Engineer: This site offers a long, mostly greasy stretch of helices, with polar groups scattered among the aromatic rings. How does a binder cover that surface without leaving gaps or stranding polar atoms? The target is a bacterial phasin domain-containing protein, or possibly one domain of it.

The target sequence is: MEFDKTALDKATQDFQKLGKDNYEAVVKSYGQMNKGFQDIGTSFTDYTKQAFADATATFEKLVGAKSLEHAIEIQSQYAKTAYETWMAEMTKIGEMYASVARDAYKPVEKAVAKTTATVTAS

The starting design, a two-helix minibinder of 85 residues, is: SDEFIERLEKLFKLIEKFDAKIPIVMIELFAEYLETGDEDLPEEKRKKKAKEKFIEQLKPLIEDLKEDVKKAEEELERRRRRRSN

This is the structural model for those sequences.
Amino acid sequence: MEFDKTALDKATQDFQKLGKDNYEAVVKSYGQMNKGFQDIGTSFTDYTKQAFADATATFEKLVGAKSLEHAIEIQSQYAKTAYETWMAEMTKIGEMYASVARDAYKPVEKAVAKTTATVTAS
Amino acid sequence: SDEFIERLEKLFKLIEKFDAKIPIVMIELFAEYLETGDEDLPEEKRKKKAKEKFIEQLKPLIEDLKEDVKKAEEELERRRRRRSN
Repeated sequence: MEFDKTALDKATQDFQKLGKDNYEAVVKSYGQMNKGFQDIGTSFTDYTKQAFADATATFEKLVGAKSLEHAIEIQSQYAKTAYETWMAEMTKIGEMYASVARDAYKPVEKAVAKTTATVTAS
Repeated sequence: SDEFIERLEKLFKLIEKFDAKIPIVMIELFAEYLETGDEDLPEEKRKKKAKEKFIEQLKPLIEDLKEDVKKAEEELERRRRRRSN
């Protein structure tokens, strides 16, 4: 088999491009993950602020209750509302985590598909 | 994907722990407020004092949650570095 410097140079360039594309995909995936975790952190912070405000407002209603039966109703309504708010926040955070994973996979998936197509076409 | 699920489970567990403590503190302090109903204070001052005490008891729960989240984030970052090696 003869040395074919042109074919070797082309193969080297193809590997270098493939490495560059994979590196760029990794950097983009990291950037998307970092932004996604910042958004989850913001949502978490907002949730705890709202939970604190809701708990404080409920306690204020509680000490102003006209009867024990009224106090039980206030606590029951808080529990129901707090559960609904918790479920909504868990759903929201779960969707944000799923979105982070999907967005992190997209650049890698595209790089892998491009790599596979390059190898197959050879 | 196992890391993704682990991050979700850990975060959900921390939030659940925080949310479970709030109604306990609320019930305990409301019971205390009822027990002190005969104290020689105007009703508005009693309510204000009770509210201030409730807020004071909630603050440590929030700080504990913040610290727990910080520790969980640091552990996940250490695991990510180990996988990169």

Analyst: It takes side chains matched in both shape and chemistry. All structures and binding changes here are computed, and none is a laboratory measurement.

Engineer: Take L8M, L11Q and F12M, in the binder's first helix. L8 rests on target Y97, L11 on F44 and I93, and F12 on M90 and I93.

Analyst: Together they are predicted to boost binding greatly, and this becomes the working design. The methionines keep their predecessors' partners, while Q11 trades its greasy contacts for a hydrogen bond to target Y97. A polar partner and flexible packing may both help, but their shares can't be separated.

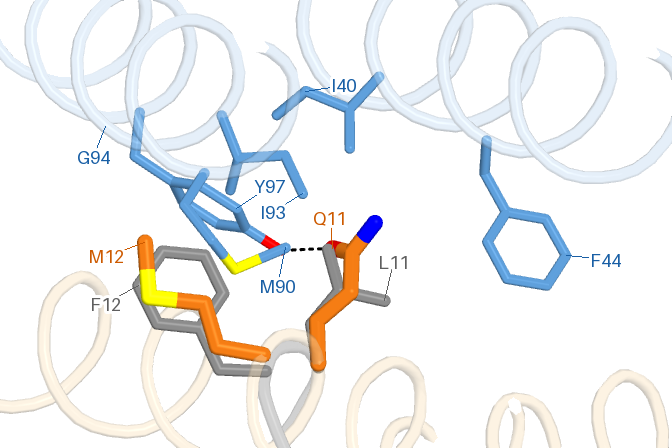
L11Q and F12M near target F44, M90, I93 and Y97, with old side chains gray, new ones orange and target residues blue. Here and below, any dashes link polar atoms that lie close in one sampled model; a bond that most other predictions lack is treated as absent in the text.

Engineer: What about F18M, D19G and F54Y? F18 grazes target A51, D19 hydrogen-bonds to Y47, and F54, in the second helix, lies against A55, T56 and F59.

Analyst: The variant is predicted to be strongly deleterious, and no reliable binding arrangement emerges. Glycine cannot make the side-chain hydrogen bond and tends to loosen helices, while tyrosine may bury an unpaired hydroxyl.

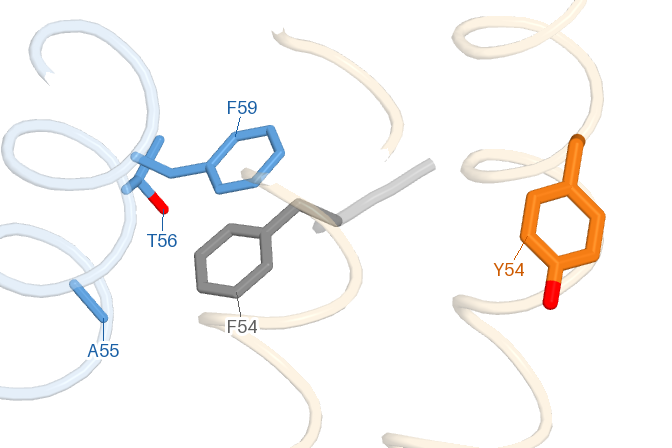
F54Y overlaid on the earlier design's pose, beside target A55, T56 and F59.

Engineer: And K47R with L65I, both in the second helix? K47 meets target V63, and L65 meets F44.

Analyst: Predicted binding diminishes, so the working design stands. Both keep their partners, and some contacts appear elsewhere, but binder M12 loses target I93. Isoleucine's branching near the backbone might shift the packing, though the contacts don't settle it.

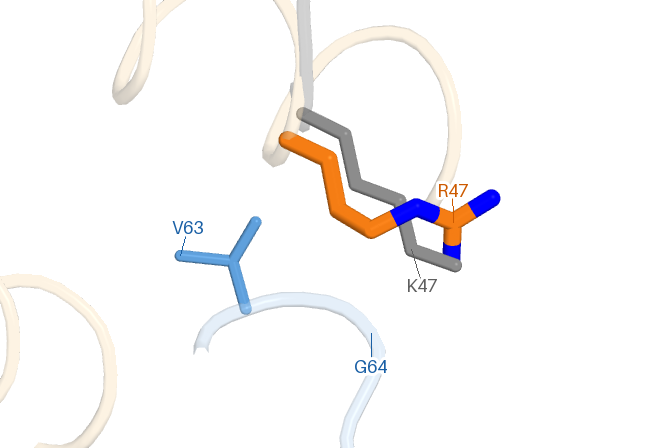
K47R beside target V63 and G64.

Engineer: Consider R7E, I22T and F54A. R7 leans on target F37 and Y97, I22 brushes A55 and Y78, and F54 covers A55, T56 and F59.

Analyst: These are predicted to diminish binding sharply, leaving the binder's placement uncertain. Alanine probably leaves a hollow where the ring sat, and glutamate suits aromatic faces less well than arginine does.

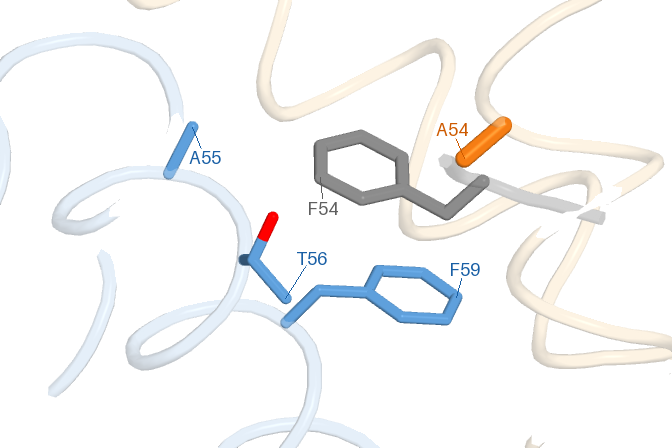
F54A overlaid on the earlier design's pose, with target A55, T56 and F59.

Engineer: How do E16F, D19N and I22L fare? E16 just reaches target W86, D19 bonds to Y47, and I22 skims A55 and Y78.

Analyst: They too are predicted to be highly deleterious, with no dependable model of the complex. Uncharged asparagine may be a weaker acceptor for the tyrosine hydroxyl, or the new ring may crowd target W86.

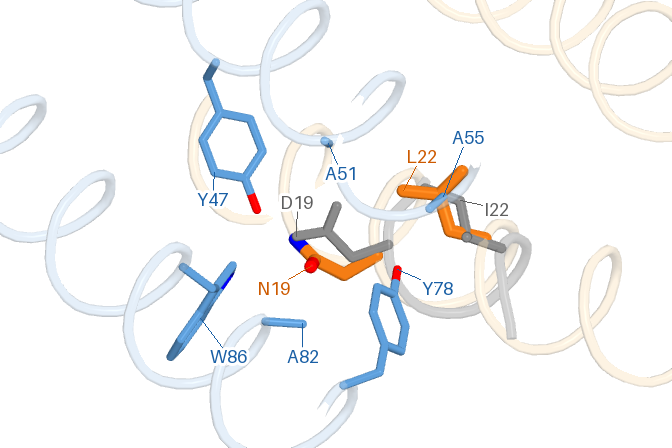
D19N and I22L overlaid on the earlier design's pose, near target Y47, A55, Y78 and W86.

Engineer: Suppose D19G comes with M26Y and Y33I. D19 pairs with target Y47, M26 nestles among A55, T58, L62 and Y78, and Y33 touches V63.

Analyst: Binding is predicted to fall steeply, and the binder finds no convincing position. A rigid ring may not fit methionine's niche. Replacing D19 again accompanies a large loss, though other substitutions always share the suspicion.

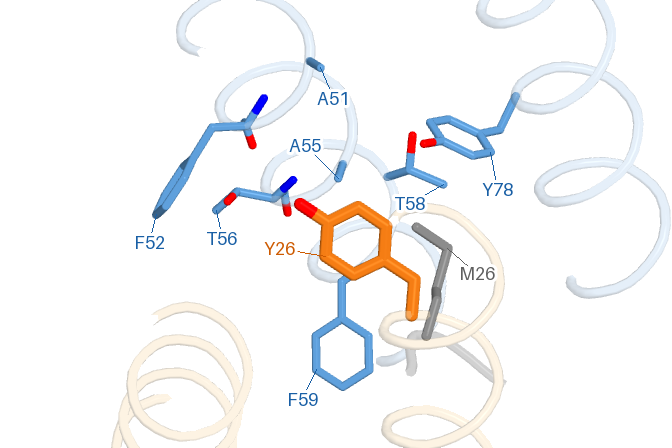
M26Y overlaid on the earlier design's pose, among target A55, T58, F59 and Y78.

Engineer: What of E16T and S84A? E16 only grazes target W86, and S84, near the binder's end, has no lasting partner.

Analyst: The pair is predicted to be beneficial and joins the working design. T16 hydrogen-bonds to target W86, and binder Q11 now rests against I93, although binder K51 loses T56. Threonine's short reach plausibly suits the indole NH. A84 remains without a partner but could steady the helix.

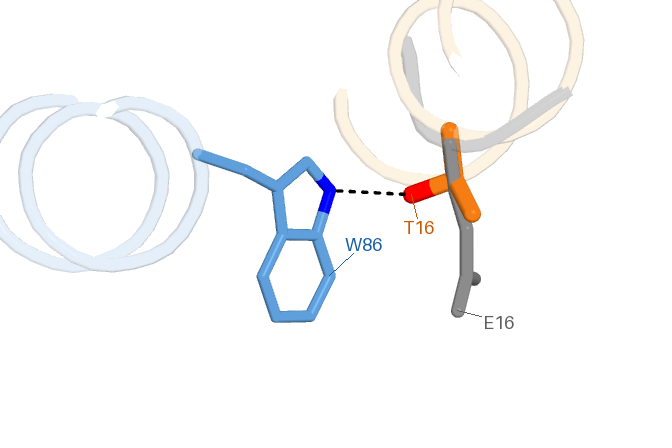
E16T beside target W86.

Engineer: Now L29M, F54M and L58A. L29 touches target F59, F54 spans A55, T56 and F59, and L58 sits against F52.

Analyst: A large drop in binding is predicted, without a trustworthy structure to inspect. Losing both a ring and a leucine probably thins the hydrophobic cover over target F52 and F59. Tyrosine, alanine and methionine at binder position 54 all appear in poorly faring variants, though never alone.

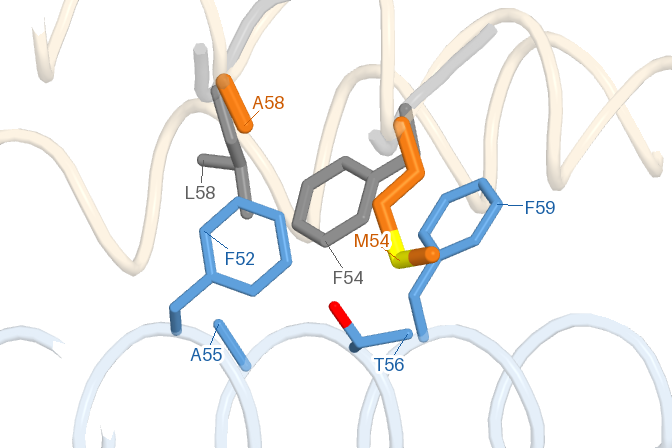
F54M and L58A overlaid on the earlier design's pose, facing target F52, A55, T56 and F59.

Engineer: And I27V with E73F? I27 has a glancing contact with target Q75, and E73 has no consistent one.

Analyst: This variant is predicted to boost binding, and both substitutions carry forward. V27 still only skims target Q75, and F73 brushes Y97. Elsewhere, binder F18, F30 and K66 settle against target A51, V63 and F44, respectively. The benefit may therefore come indirectly, through better seating of the helices.

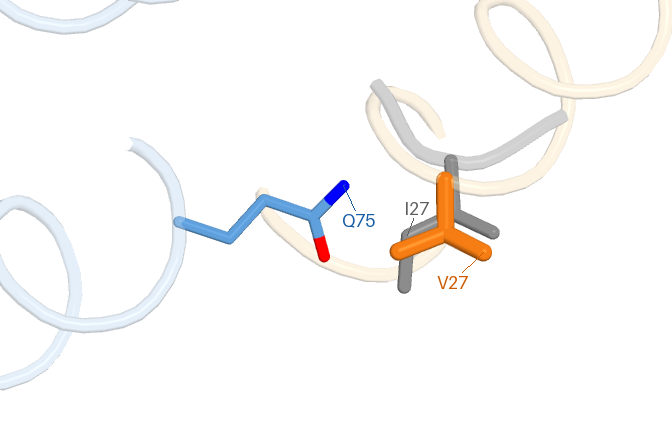
I27V beside target Q75.

Engineer: What happens with L65F and L76F? L65 lies against target F44, while L76 makes no regular contact.

Analyst: The change is predicted to be severely deleterious. F65 keeps target F44 and adds T48, and F76 finds no partner. Other contacts form, but binder K66 loses target F44, and K51 no longer nestles against E60. The larger ring may displace its neighbours, so extra contact need not mean a better fit.

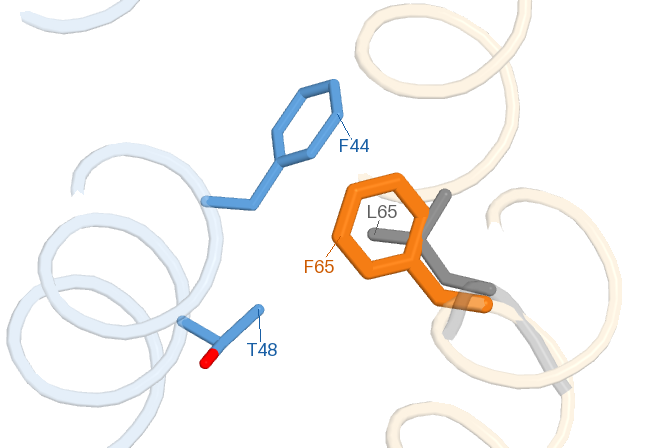
L65F with target F44 and T48.

Engineer: Take K51E and L58R. K51 forms a salt bridge with target E60, and L58 covers F52.

Analyst: Predicted binding diminishes drastically, and the modelled arrangement is unreliable. Glutamate would face a like charge, and arginine would bring charge into a greasy patch. Either could be responsible.

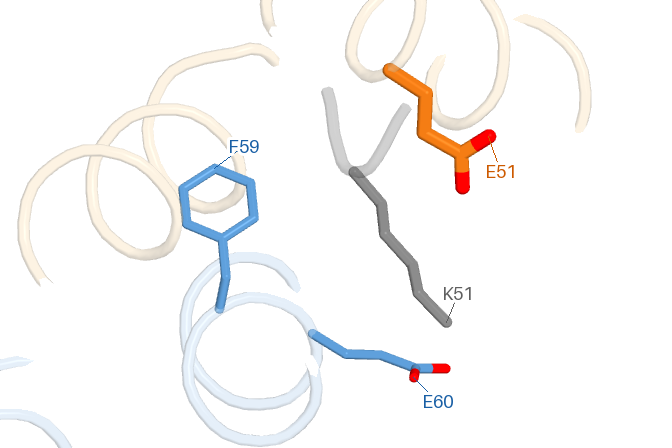
K51E overlaid on the earlier design's pose, near target F59 and E60.

Engineer: How about F4M and R83A? F4, early in the first helix, touches target M33, F37, V100 and A101. R83 has no stable partner.

Analyst: They are predicted to be neutral, and the working design is unchanged. M4 keeps its predecessor's partners except A101, and A83 stays out of contact. Hydrophobic bulk seems sufficient here, with or without a ring.

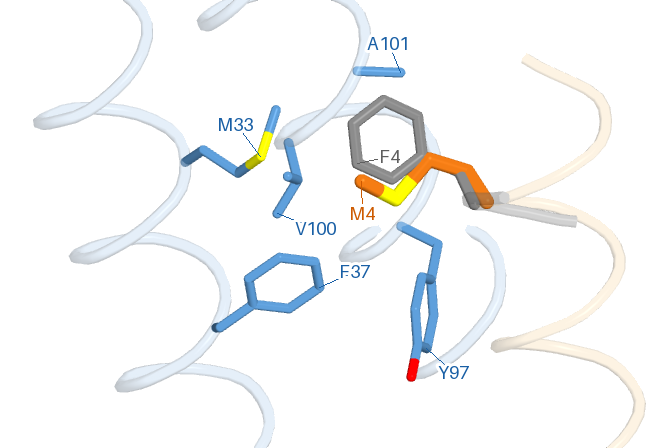
F4M among target M33, F37, Y97, V100 and A101.

Engineer: And E3I with L29S? E3 makes no persistent contact, and L29 rests on target F59.

Analyst: Binding is predicted to stay about level, so neither is adopted. I3 gains no partner, and S29 still reaches target F59, although binder K51 and K66 lose some packing. Binder A50 and F54 also cover F59, which may make the leucine dispensable.

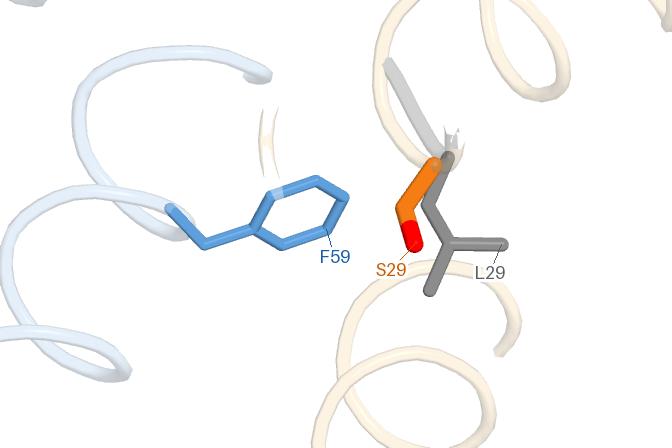
L29S beside target F59.

Engineer: Consider S1K, M8I and V27H. S1, at the binder's tip, has no fixed partner, M8 lies against target Y97, and V27 grazes Q75.

Analyst: The combination is predicted to diminish binding heavily. I8 keeps target Y97, H27 loses Q75, and K1 remains free. Binder F4, F18 and K66 lose target V100, A51 and F44, respectively. Such scattered losses suggest poorer seating, perhaps because isoleucine is less adaptable than methionine.

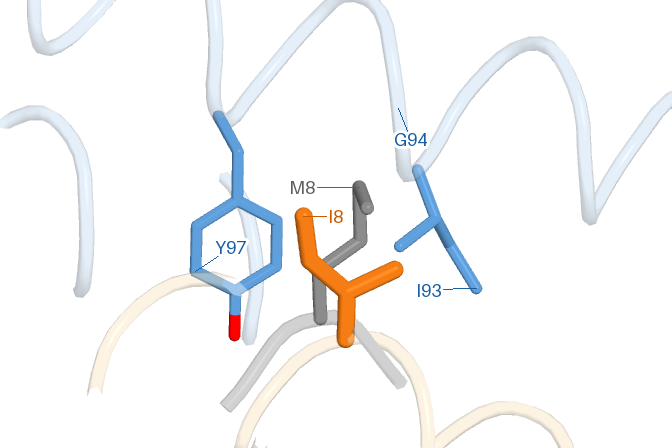
M8I near target I93, G94 and Y97.

Engineer: What if L29S is paired with R83A? L29 meets target F59, and R83 has no regular contact.

Analyst: The effect is predicted to be neutral, leaving the working design in place. S29 again touches target F59, and A83 has no partner, while binder F30 loses V63 and K51 packs less against E60. This supports the idea that position 29 tolerates a small side chain.

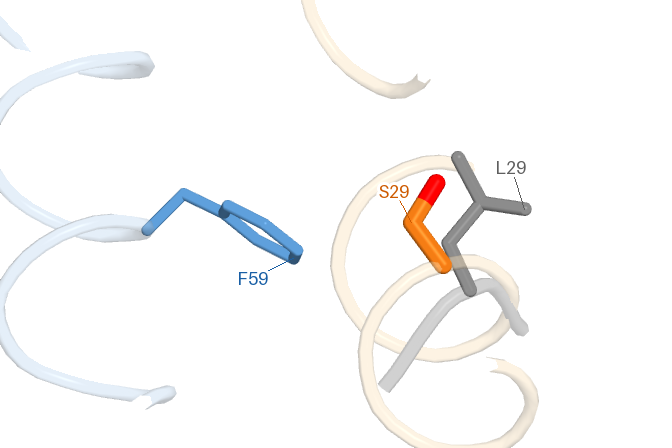
L29S next to target F59.

Engineer: What about S1D, M8L and K66D? S1 is unpartnered, M8 touches target Y97, and K66 lies along F44.

Analyst: These are predicted to be strongly deleterious. L8 reaches target F44 and I93 as well as Y97, but the binder shifts. D1 and D66 have no steady partners, binder F4 trades target V100 and A101 for Y97, and binder R7 loses Y97. Aspartate probably cannot replace lysine's long hydrocarbon stem, and restoring leucine may also contribute.

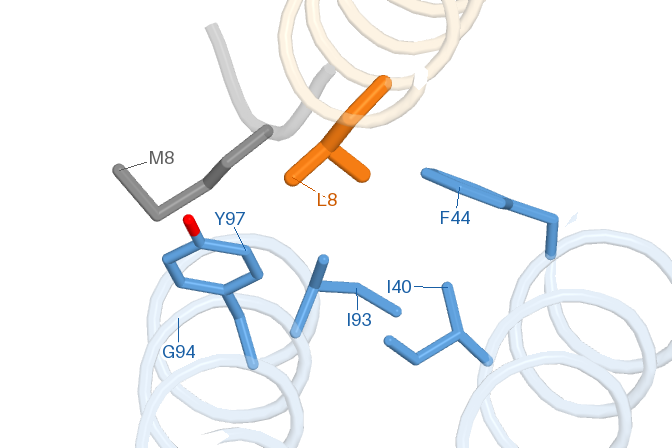
M8L among target I40, F44, I93, G94 and Y97.

Engineer: And Q11M, F30Y and A50E? Q11 touches target I93 and hydrogen-bonds to Y97, F30 sits among L62, V63 and A71, and A50 faces F59.

Analyst: A major loss of binding is predicted, with no credible placement for the binder. Methionine gives up the hydrogen bond, while the other substitutions push a hydroxyl and a charge toward nonpolar surfaces. Any of these could contribute.

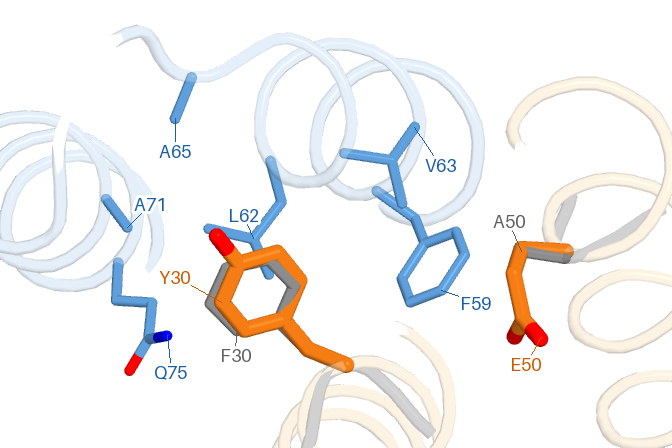
F30Y and A50E overlaid on the earlier design's pose, near target F59, L62, V63 and A71.

Engineer: Which design comes out best overall?

Analyst: The one carrying L8M, L11Q, F12M, E16T, I27V, E73F and S84A. It is predicted to bind far better than the starting design, and its interface is modelled with confidence.

Its sequence is: SDEFIERMEKQMKLITKFDAKIPIVMVELFAEYLETGDEDLPEEKRKKKAKEKFIEQLKPLIEDLKEDVKKAFEELERRRRRRAN

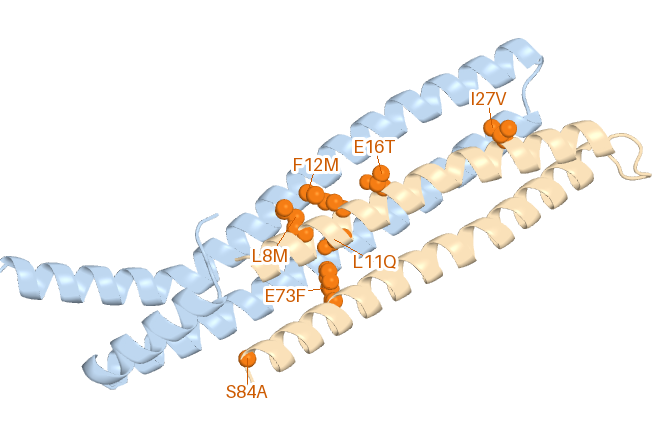
The final complex, with the target pale blue, the binder pale orange and side chains that differ from the start as orange spheres.

Engineer: So what does this target want from a binder?

Analyst: The predictions favor continuous hydrophobic cover with a few well-placed polar partners, though grouped substitutions leave individual roles uncertain. On the binder's first helix, that means phenylalanine or methionine at position 4, flexible M8 and M12 against target Y97, M90 and I93, and M26 and F30 around target L62. On the second, it means F54 over target F59, L58 over F52, and L65 and long-stemmed K66 against F44.

The favored polar pairings are binder Q11 with target Y97, T16 with W86, D19 with Y47, and K51 with E60. Binder positions 3, 29 and 83 look tolerant. The predictions argue against removing those polar partners, facing target E60 with an acid, putting polar groups into greasy patches, shrinking binder F54 or L58, and forcing rings into positions 26 or 65.